# Designing a minibinder against a Rheinheimera barstar-domain protein

The target was a Rheinheimera protein containing a barstar (barnase inhibitor) domain. Its site combined an exposed strand near the N-terminus, a neighbouring helix and the C-terminal tail. The 94-residue binder met it mainly with its first helix and first strand.

Target sequence: MTDQHNNGSVLLQYIAAPSDAICLAKDGMLIKQTILASLQRHFSFPDYFGENLDAAYDLLLDIVDTLTEPTVWRFCTGSQVTTDYDALANWQQLMQDVMQYAQSKGIKLQVELFIEP

Starting binder: SKKKRKRVIKISNALRILIKALLQQIKEDKEGEPEIKFPTENGNERTLRLPEKMRAKFKDFLDRADGLTDEEIEEELAELAELLQEAIEESAQQ

The two are predicted to dock like this:
Amino acid sequence: MTDQHNNGSVLLQYIAAPSDAICLAKDGMLIKQTILASLQRHFSFPDYFGENLDAAYDLLLDIVDTLTEPTVWRFCTGSQVTTDYDALANWQQLMQDVMQYAQSKGIKLQVELFIEP
Amino acid sequence: SKKKRKRVIKISNALRILIKALLQQIKEDKEGEPEIKFPTENGNERTLRLPEKMRAKFKDFLDRADGLTDEEIEEELAELAELLQEAIEESAQQ
């Protein structure tokens, strides 16, 4: 079930998100700042976090190194949000790079994105 | 001469996100078919694996996109959106 789909791609869920999904949006906006804030909050990045995707990547790799069992990270776009599509594409690339790192270390990590219709 | 008004099919924000996410996966030349999970009419989940013919249309758009104007890009995205929405609706009825 998971082997063929675990190719380093974010799993796209065109359905309502579960209540515990990490929402990339805030106050009706899905932008670079809300994405980075969501990552910092959920993964407990330190207060000195430089608020950029390269810094987020380094911190996420540290978290991946601590994973001991198959793991799923679930994100959502929120509904009816003003979206910076380039920022979201950069988030998608970041997640795919993190999953590729996990795969290279034999760690099973799947990232899912819930896009609410 | 008056320019002909374009047919602008407004793509919902969610559908635009979905299309752009699929395009990015196809651009990375991943093996296997991109998949989308969506609800059926009965409230169950179903997986649409992007049909080869549709994937080819997405790939063709990617190969030409650098040569397109912003207006042409929106027209192409609207066409991809219609195809994707039809496939989702057909799959949801099964």
């Amino acid at each position: 079930m998971t082997d063929q789909h675990n190719n380093g791609s974010v799993l796209l869920q065109y359905i309502a998100a579960p209540s515990d999904a990490i929402c990339l949006a805030k106050d009706g906006m899905l932008i670079k700042q809300t994405i980075l804030a969501s990552l910092q909050r959920h993964f407990s990045f330190p207060d000195y976090f430089g608020e950029n995707l390269d810094a987020a990547y380094d911190l996420l790799l540290d978290i991946v190194d601590t994973l001991t069992e198959p793991t799923v990270w679930r994100f959502c776009t929120g509904s009816q949000v003003t979206t910076d599509y380039d920022a979201l594409a950069n988030w998608q690339q970041l997640m795919q790079d993190v999953m590729q790192y996990a795969q290279s270390k034999g760690i099973k990590l799947q990232v899912e994105l819930f896009i609410e219709p | 001469s008056k320019k002909k008004r374009k047919r602008v099919i407004k793509i919902s924000n969610a559908l635009r996100i979905l299309i752009k996410a699929l395009l990015q996966q196809i651009k990375e030349d991943k093996e296997g078919e991109p998949e989308i999970k969506f609800p059926t009419e009965n409230g169950n989940e179903r997986t649409l694996r992007l049909p080869e013919k549709m994937r080819a249309k997405f790939k063709d758009f990617l190969d030409r996109a650098d040569g397109l104007t912003d207006e042409e890009i929106e027209e192409e995205l609207a066409e991809l959106a219609e195809l994707l929405q039809e496939a989702i609706e057909e799959s949801a009825q099964q």

Every structure and effect described here was computed, not measured. At each step, a script made one or two substitutions in the running best.

## The binder's first helix

Step 1 assessed N13I, and the binder was predicted to fall far short of the running best, still the starting design. Binder Asn13 had hydrogen-bonded to target Thr83, Tyr85 and the backbone of Val81. The variant had no reliable placement, plausibly because isoleucine's side chain cannot make those bonds.

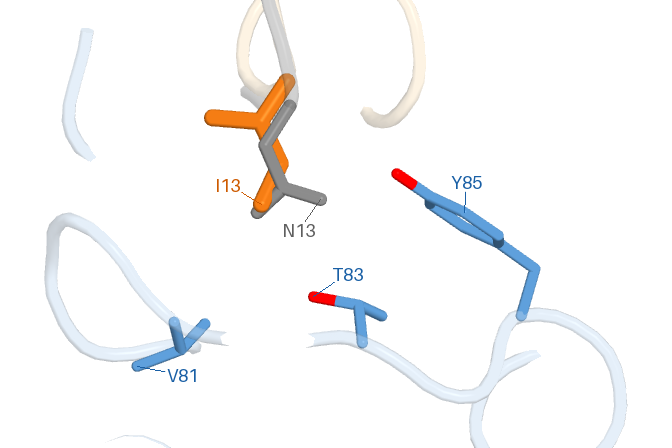
N13I overlaid on the earlier pose near target Val81, Thr83 and Tyr85, with the old side chain gray, the new one orange and target residues blue. Each close-up shows one of several predicted models, with close polar atoms joined by dashes; the description keeps to bonds found in a majority of the models.

In step 2, the predicted effect of E28L on binding was strongly detrimental. Binder Glu28 had hydrogen-bonded to target Gln93 and Gln96, and with leucine the complex became uncertain. Glutamine amides are good donors to a carboxylate, so losing that pairing was the likely cost.

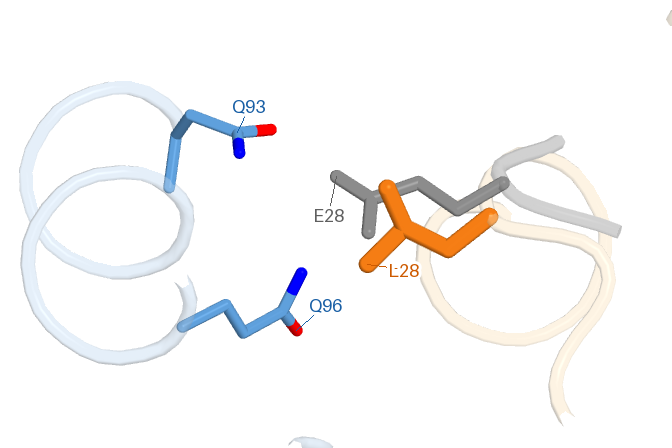
E28L overlaid on the earlier pose, beside target Gln93 and Gln96.

For step 3, the expectation was that A21N with E31S weakened binding greatly. Binder Ala21 had nestled against target Leu12, its backbone hydrogen-bonding to Gln92, while binder Glu31 only grazed target Asn7. No convincing pose emerged. I suspected that the larger, polar asparagine fitted poorly against Leu12, though neither substitution was tested alone.

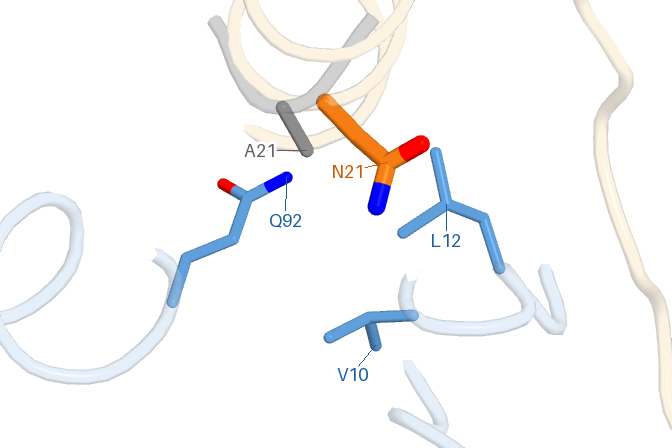
A21N overlaid on the earlier pose, among target Val10, Leu12 and Gln92.

Step 4 assessed Q24I, and the binder was predicted to outperform the running best. Binder Gln24 had leaned on target Gln92 and hydrogen-bonded to Gln93. Isoleucine gave up that bond, kept Gln92 and added contact with target Ala89. Covering alanine's methyl group was probably worth more than an exposed hydrogen bond, for which water competes. Q24I was carried forward.

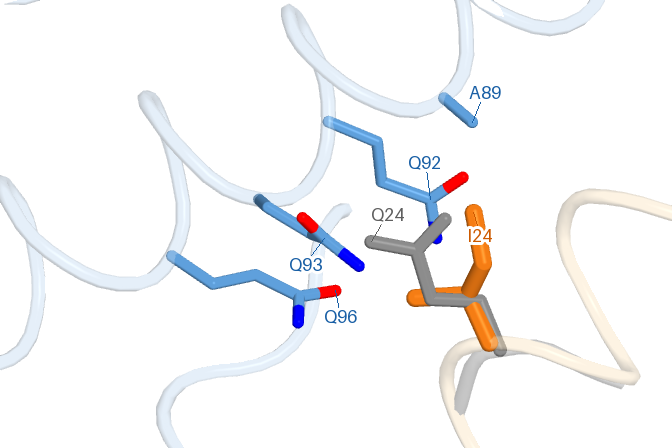
Q24I with target Ala89, Gln92, Gln93 and Gln96.

In step 5, the modelled effect of A14G with E28L was very unfavorable, and the binder adopted a different pose. Binder Ala14 had rested on target Pro117, whereas glycine found no lasting partner. Binder Glu28 only brushed target Gln96 in this comparison, and Leu28 settled against Ala89 and Gln92 instead. Since E28L had already been costly alone, it was the stronger suspect.

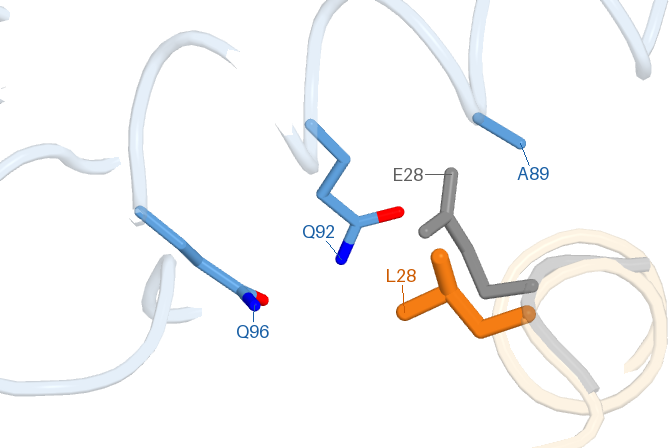
E28L near target Ala89, Gln92 and Gln96, with the old binder overlaid on the new pose.

## The paired strands

Step 6 brought K37M, which was expected to weaken binding sharply. Binder Lys37 had lain across target Leu11 and Gln13 while forming backbone hydrogen bonds with Leu12 and Tyr14, as in a β-sheet. The variant could not be placed dependably. Methionine offers the same backbone and similar length, so the lost charge may have mattered, although no salt bridge was seen.

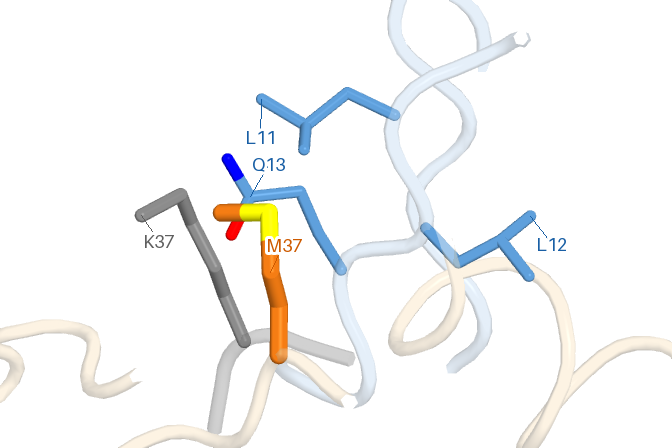
K37M overlaid on the earlier pose, next to target Leu11, Leu12 and Gln13.

Step 7 assessed K37R with F38I, and the binder beat the running best in the prediction. Arg37 preserved the lysine's contacts, consistent with a preference for a long, positive side chain. Binder Phe38 had skimmed target Tyr14, and Ile38 lightly touched both Tyr14 and Ile15. Binder Glu45 also gained contact with target Ile15. The β-branched isoleucine may have steadied the strand, but the credit could not be divided. Both substitutions joined Q24I in the running best.

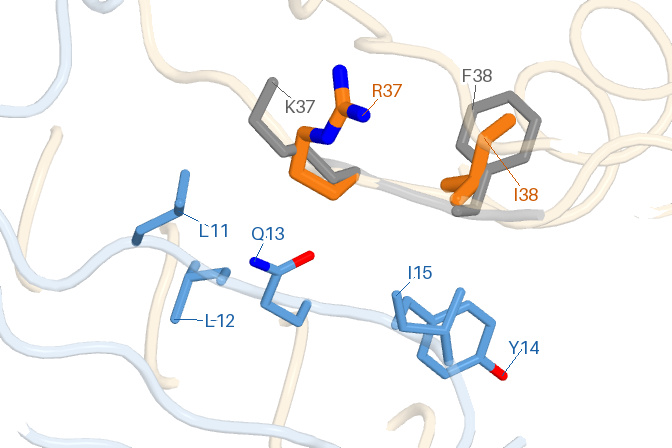
K37R and F38I along target Leu11, Leu12, Gln13, Tyr14 and Ile15.

## The first helix and its surroundings

In step 8, the computed effect of N13S with I17L was severely detrimental. Binder Ile17 had filled a largely hydrophobic patch formed by target Thr77, Thr83, Tyr85, Leu88 and Ile115. The variant's position was uncertain. Serine may have been too short to reproduce Asn13's hydrogen bonds, leucine's different branching may have spoiled the fit, or both.

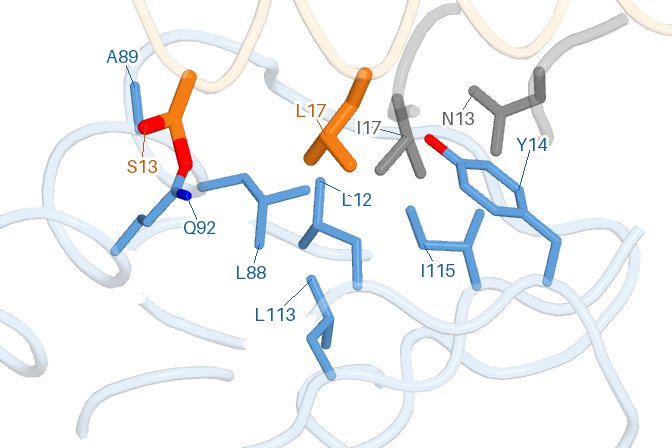
N13S and I17L, with target residues including Leu12, Tyr14, Leu88 and Ile115.

For step 9, the forecast was that D29N weakened binding drastically. Binder Asp29, in the loop after the helix, had no persistent target contact, yet the variant lacked a trustworthy pose. The contacts did not explain this.

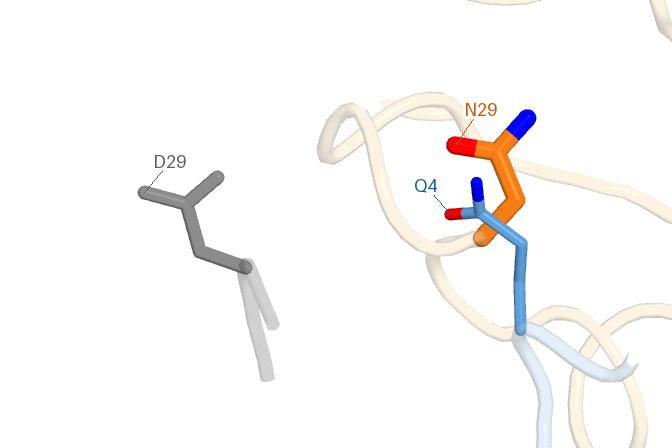
D29N overlaid on the earlier pose, near target Gln4.

Step 10 assessed N13F with I38K, and the binder was predicted to trail the running best by a wide margin, with no credible placement. Phenylalanine put a bulky ring where Asn13 had bonded to target Val81, Thr83 and Tyr85. Lysine put a charge where Ile38 had grazed target Tyr14 and Ile15. Either could have hurt, though the result matched the other replacements of Asn13.

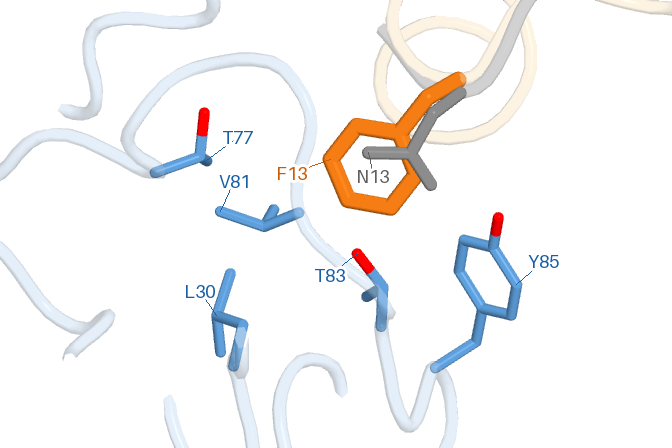
N13F overlaid on the earlier pose, with target Leu30, Thr77, Val81, Thr83 and Tyr85.

## The loops and edges of the interface

In step 11, the predicted effect of I11L was neutral. Neither isoleucine nor leucine at this binder loop position held a contact with the target, so a conservative swap presumably had little to disturb. It was not kept.

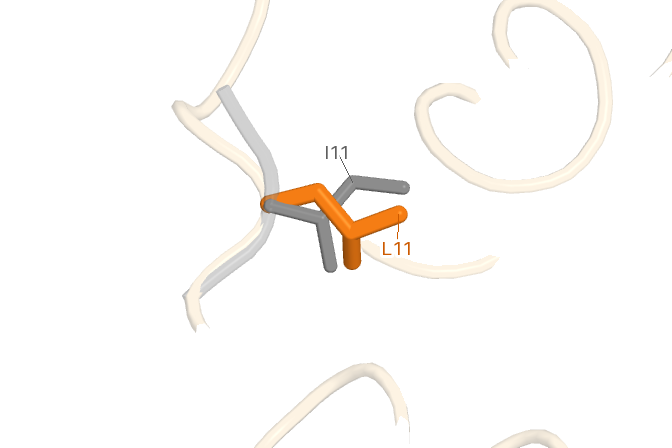
I11L, with no target residue close enough to draw.

For step 12, the expectation was that R7K with A14G left binding about unchanged. Binder position 7 stayed off the target. Gly14 traded alanine's contact with target Pro117 for glancing ones with Tyr14, Ile115 and Glu116. Binder Asn13 lost its bond to the target's Val81 backbone, and binder Pro39 lost contact with target Ile15. Those contacts therefore seemed dispensable here, further implicating E28L in step 5. Neither substitution was kept.

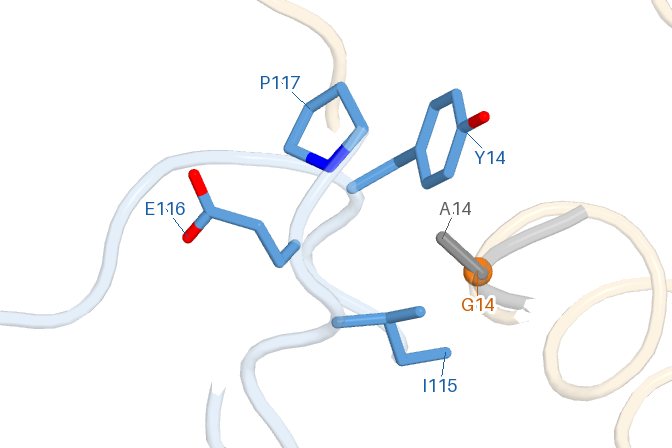
A14G beside target Tyr14, Ile115, Glu116 and Pro117.

Step 13 assessed E35L with P39R, and the binder was predicted to perform like the running best, which stayed in place. Binder Glu35 had rested against target His5, whereas leucine just reached Leu12. Arg39 maintained proline's contact with target Ile15, perhaps through the hydrocarbon part of its side chain.

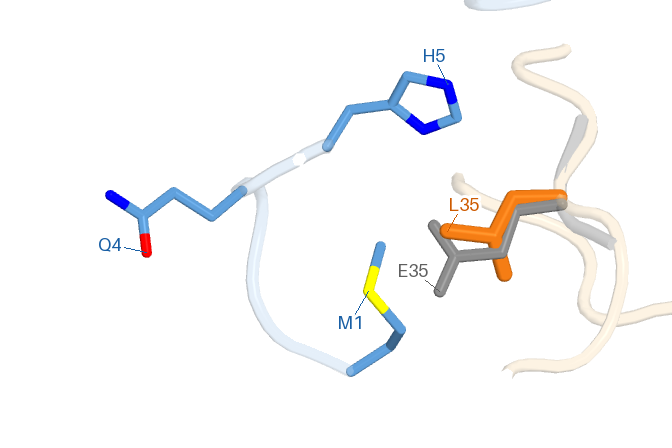
E35L near target Met1, Gln4 and His5.

In step 14, the modelled effect of S12K was negligible, and it was not adopted. Although next to Asn13, binder position 12 had no stable target partner as serine or lysine. The added charge probably sat in solvent.

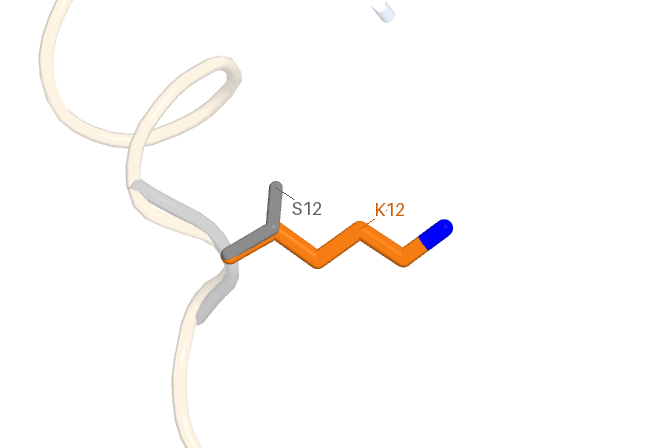
S12K, with no target residue near enough to show.

Step 15 combined I11L with D29N, which was expected to weaken binding. Neither position engaged the target before or after, though binder Gln25 gained contact with target Leu12. The single substitutions pointed to D29N as the cause, even if the loss was milder this time. Aspartate may have supported the binder's own loop shape.

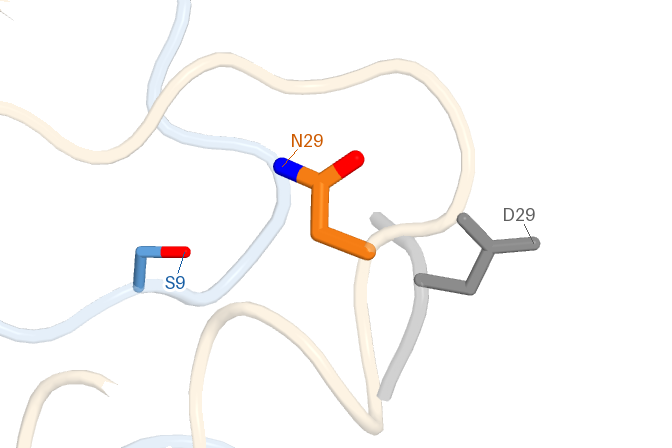
D29N near target Ser9.

Step 16 assessed L22K with E35N, and the binder was predicted to underperform the running best badly, without a well-defined pose. Binder Leu22 had pressed against target Leu12, and Glu35 against His5. Putting a charge on a hydrophobic contact seemed the likelier cause, since Glu35 had been replaceable in step 13, but neither substitution was isolated.

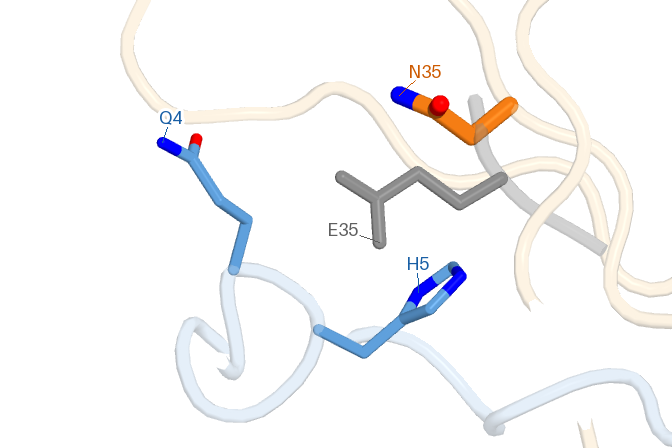
E35N overlaid on the earlier pose, near target Gln4 and His5.

## What this target wants from a binder

The overall best came from step 7 and carried Q24I, K37R and F38I. It was predicted to bind far better than the start, with a confidently modelled interface.

Final binder: SKKKRKRVIKISNALRILIKALLIQIKEDKEGEPEIRIPTENGNERTLRLPEKMRAKFKDFLDRADGLTDEEIEEELAELAELLQEAIEESAQQ

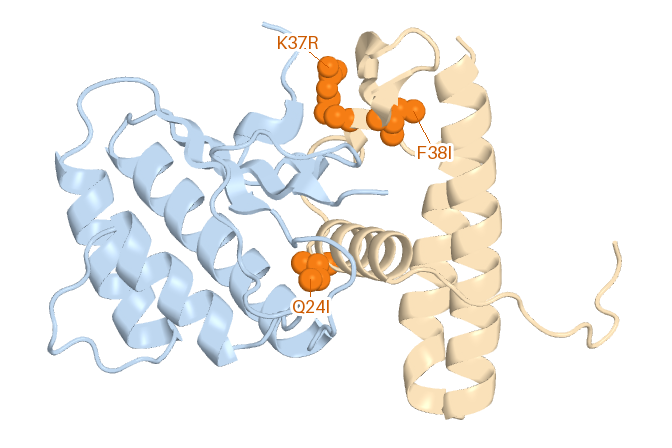
The final complex, with the target pale blue, the binder pale orange and the side chains that differ from the start as orange spheres.

The predictions favored a hydrophobic helix face, with binder Ile17 in the patch around target Leu88, Leu18, a small Ala21 and Leu22 against target Leu12, and Ile24 over target Ala89. They favored polar anchors at either end: Asn13 for target Thr83 and Tyr85, and Glu28 for target Gln93 and Gln96. Alongside, they favored a strand paired with the target's Leu12 to Tyr14 backbone, carrying a long, positive residue at binder position 37, best as arginine together with Ile38.

They argued against hydrophobic replacements at binder positions 13, 28 and 37, and against asparagine in place of Asp29. More tentatively, because these came only in pairs, they disfavored polar or charged residues at 21, 22 and 38. Binder positions 7, 11, 12, 14, 35 and 39 each tolerated a substitution without a predicted gain.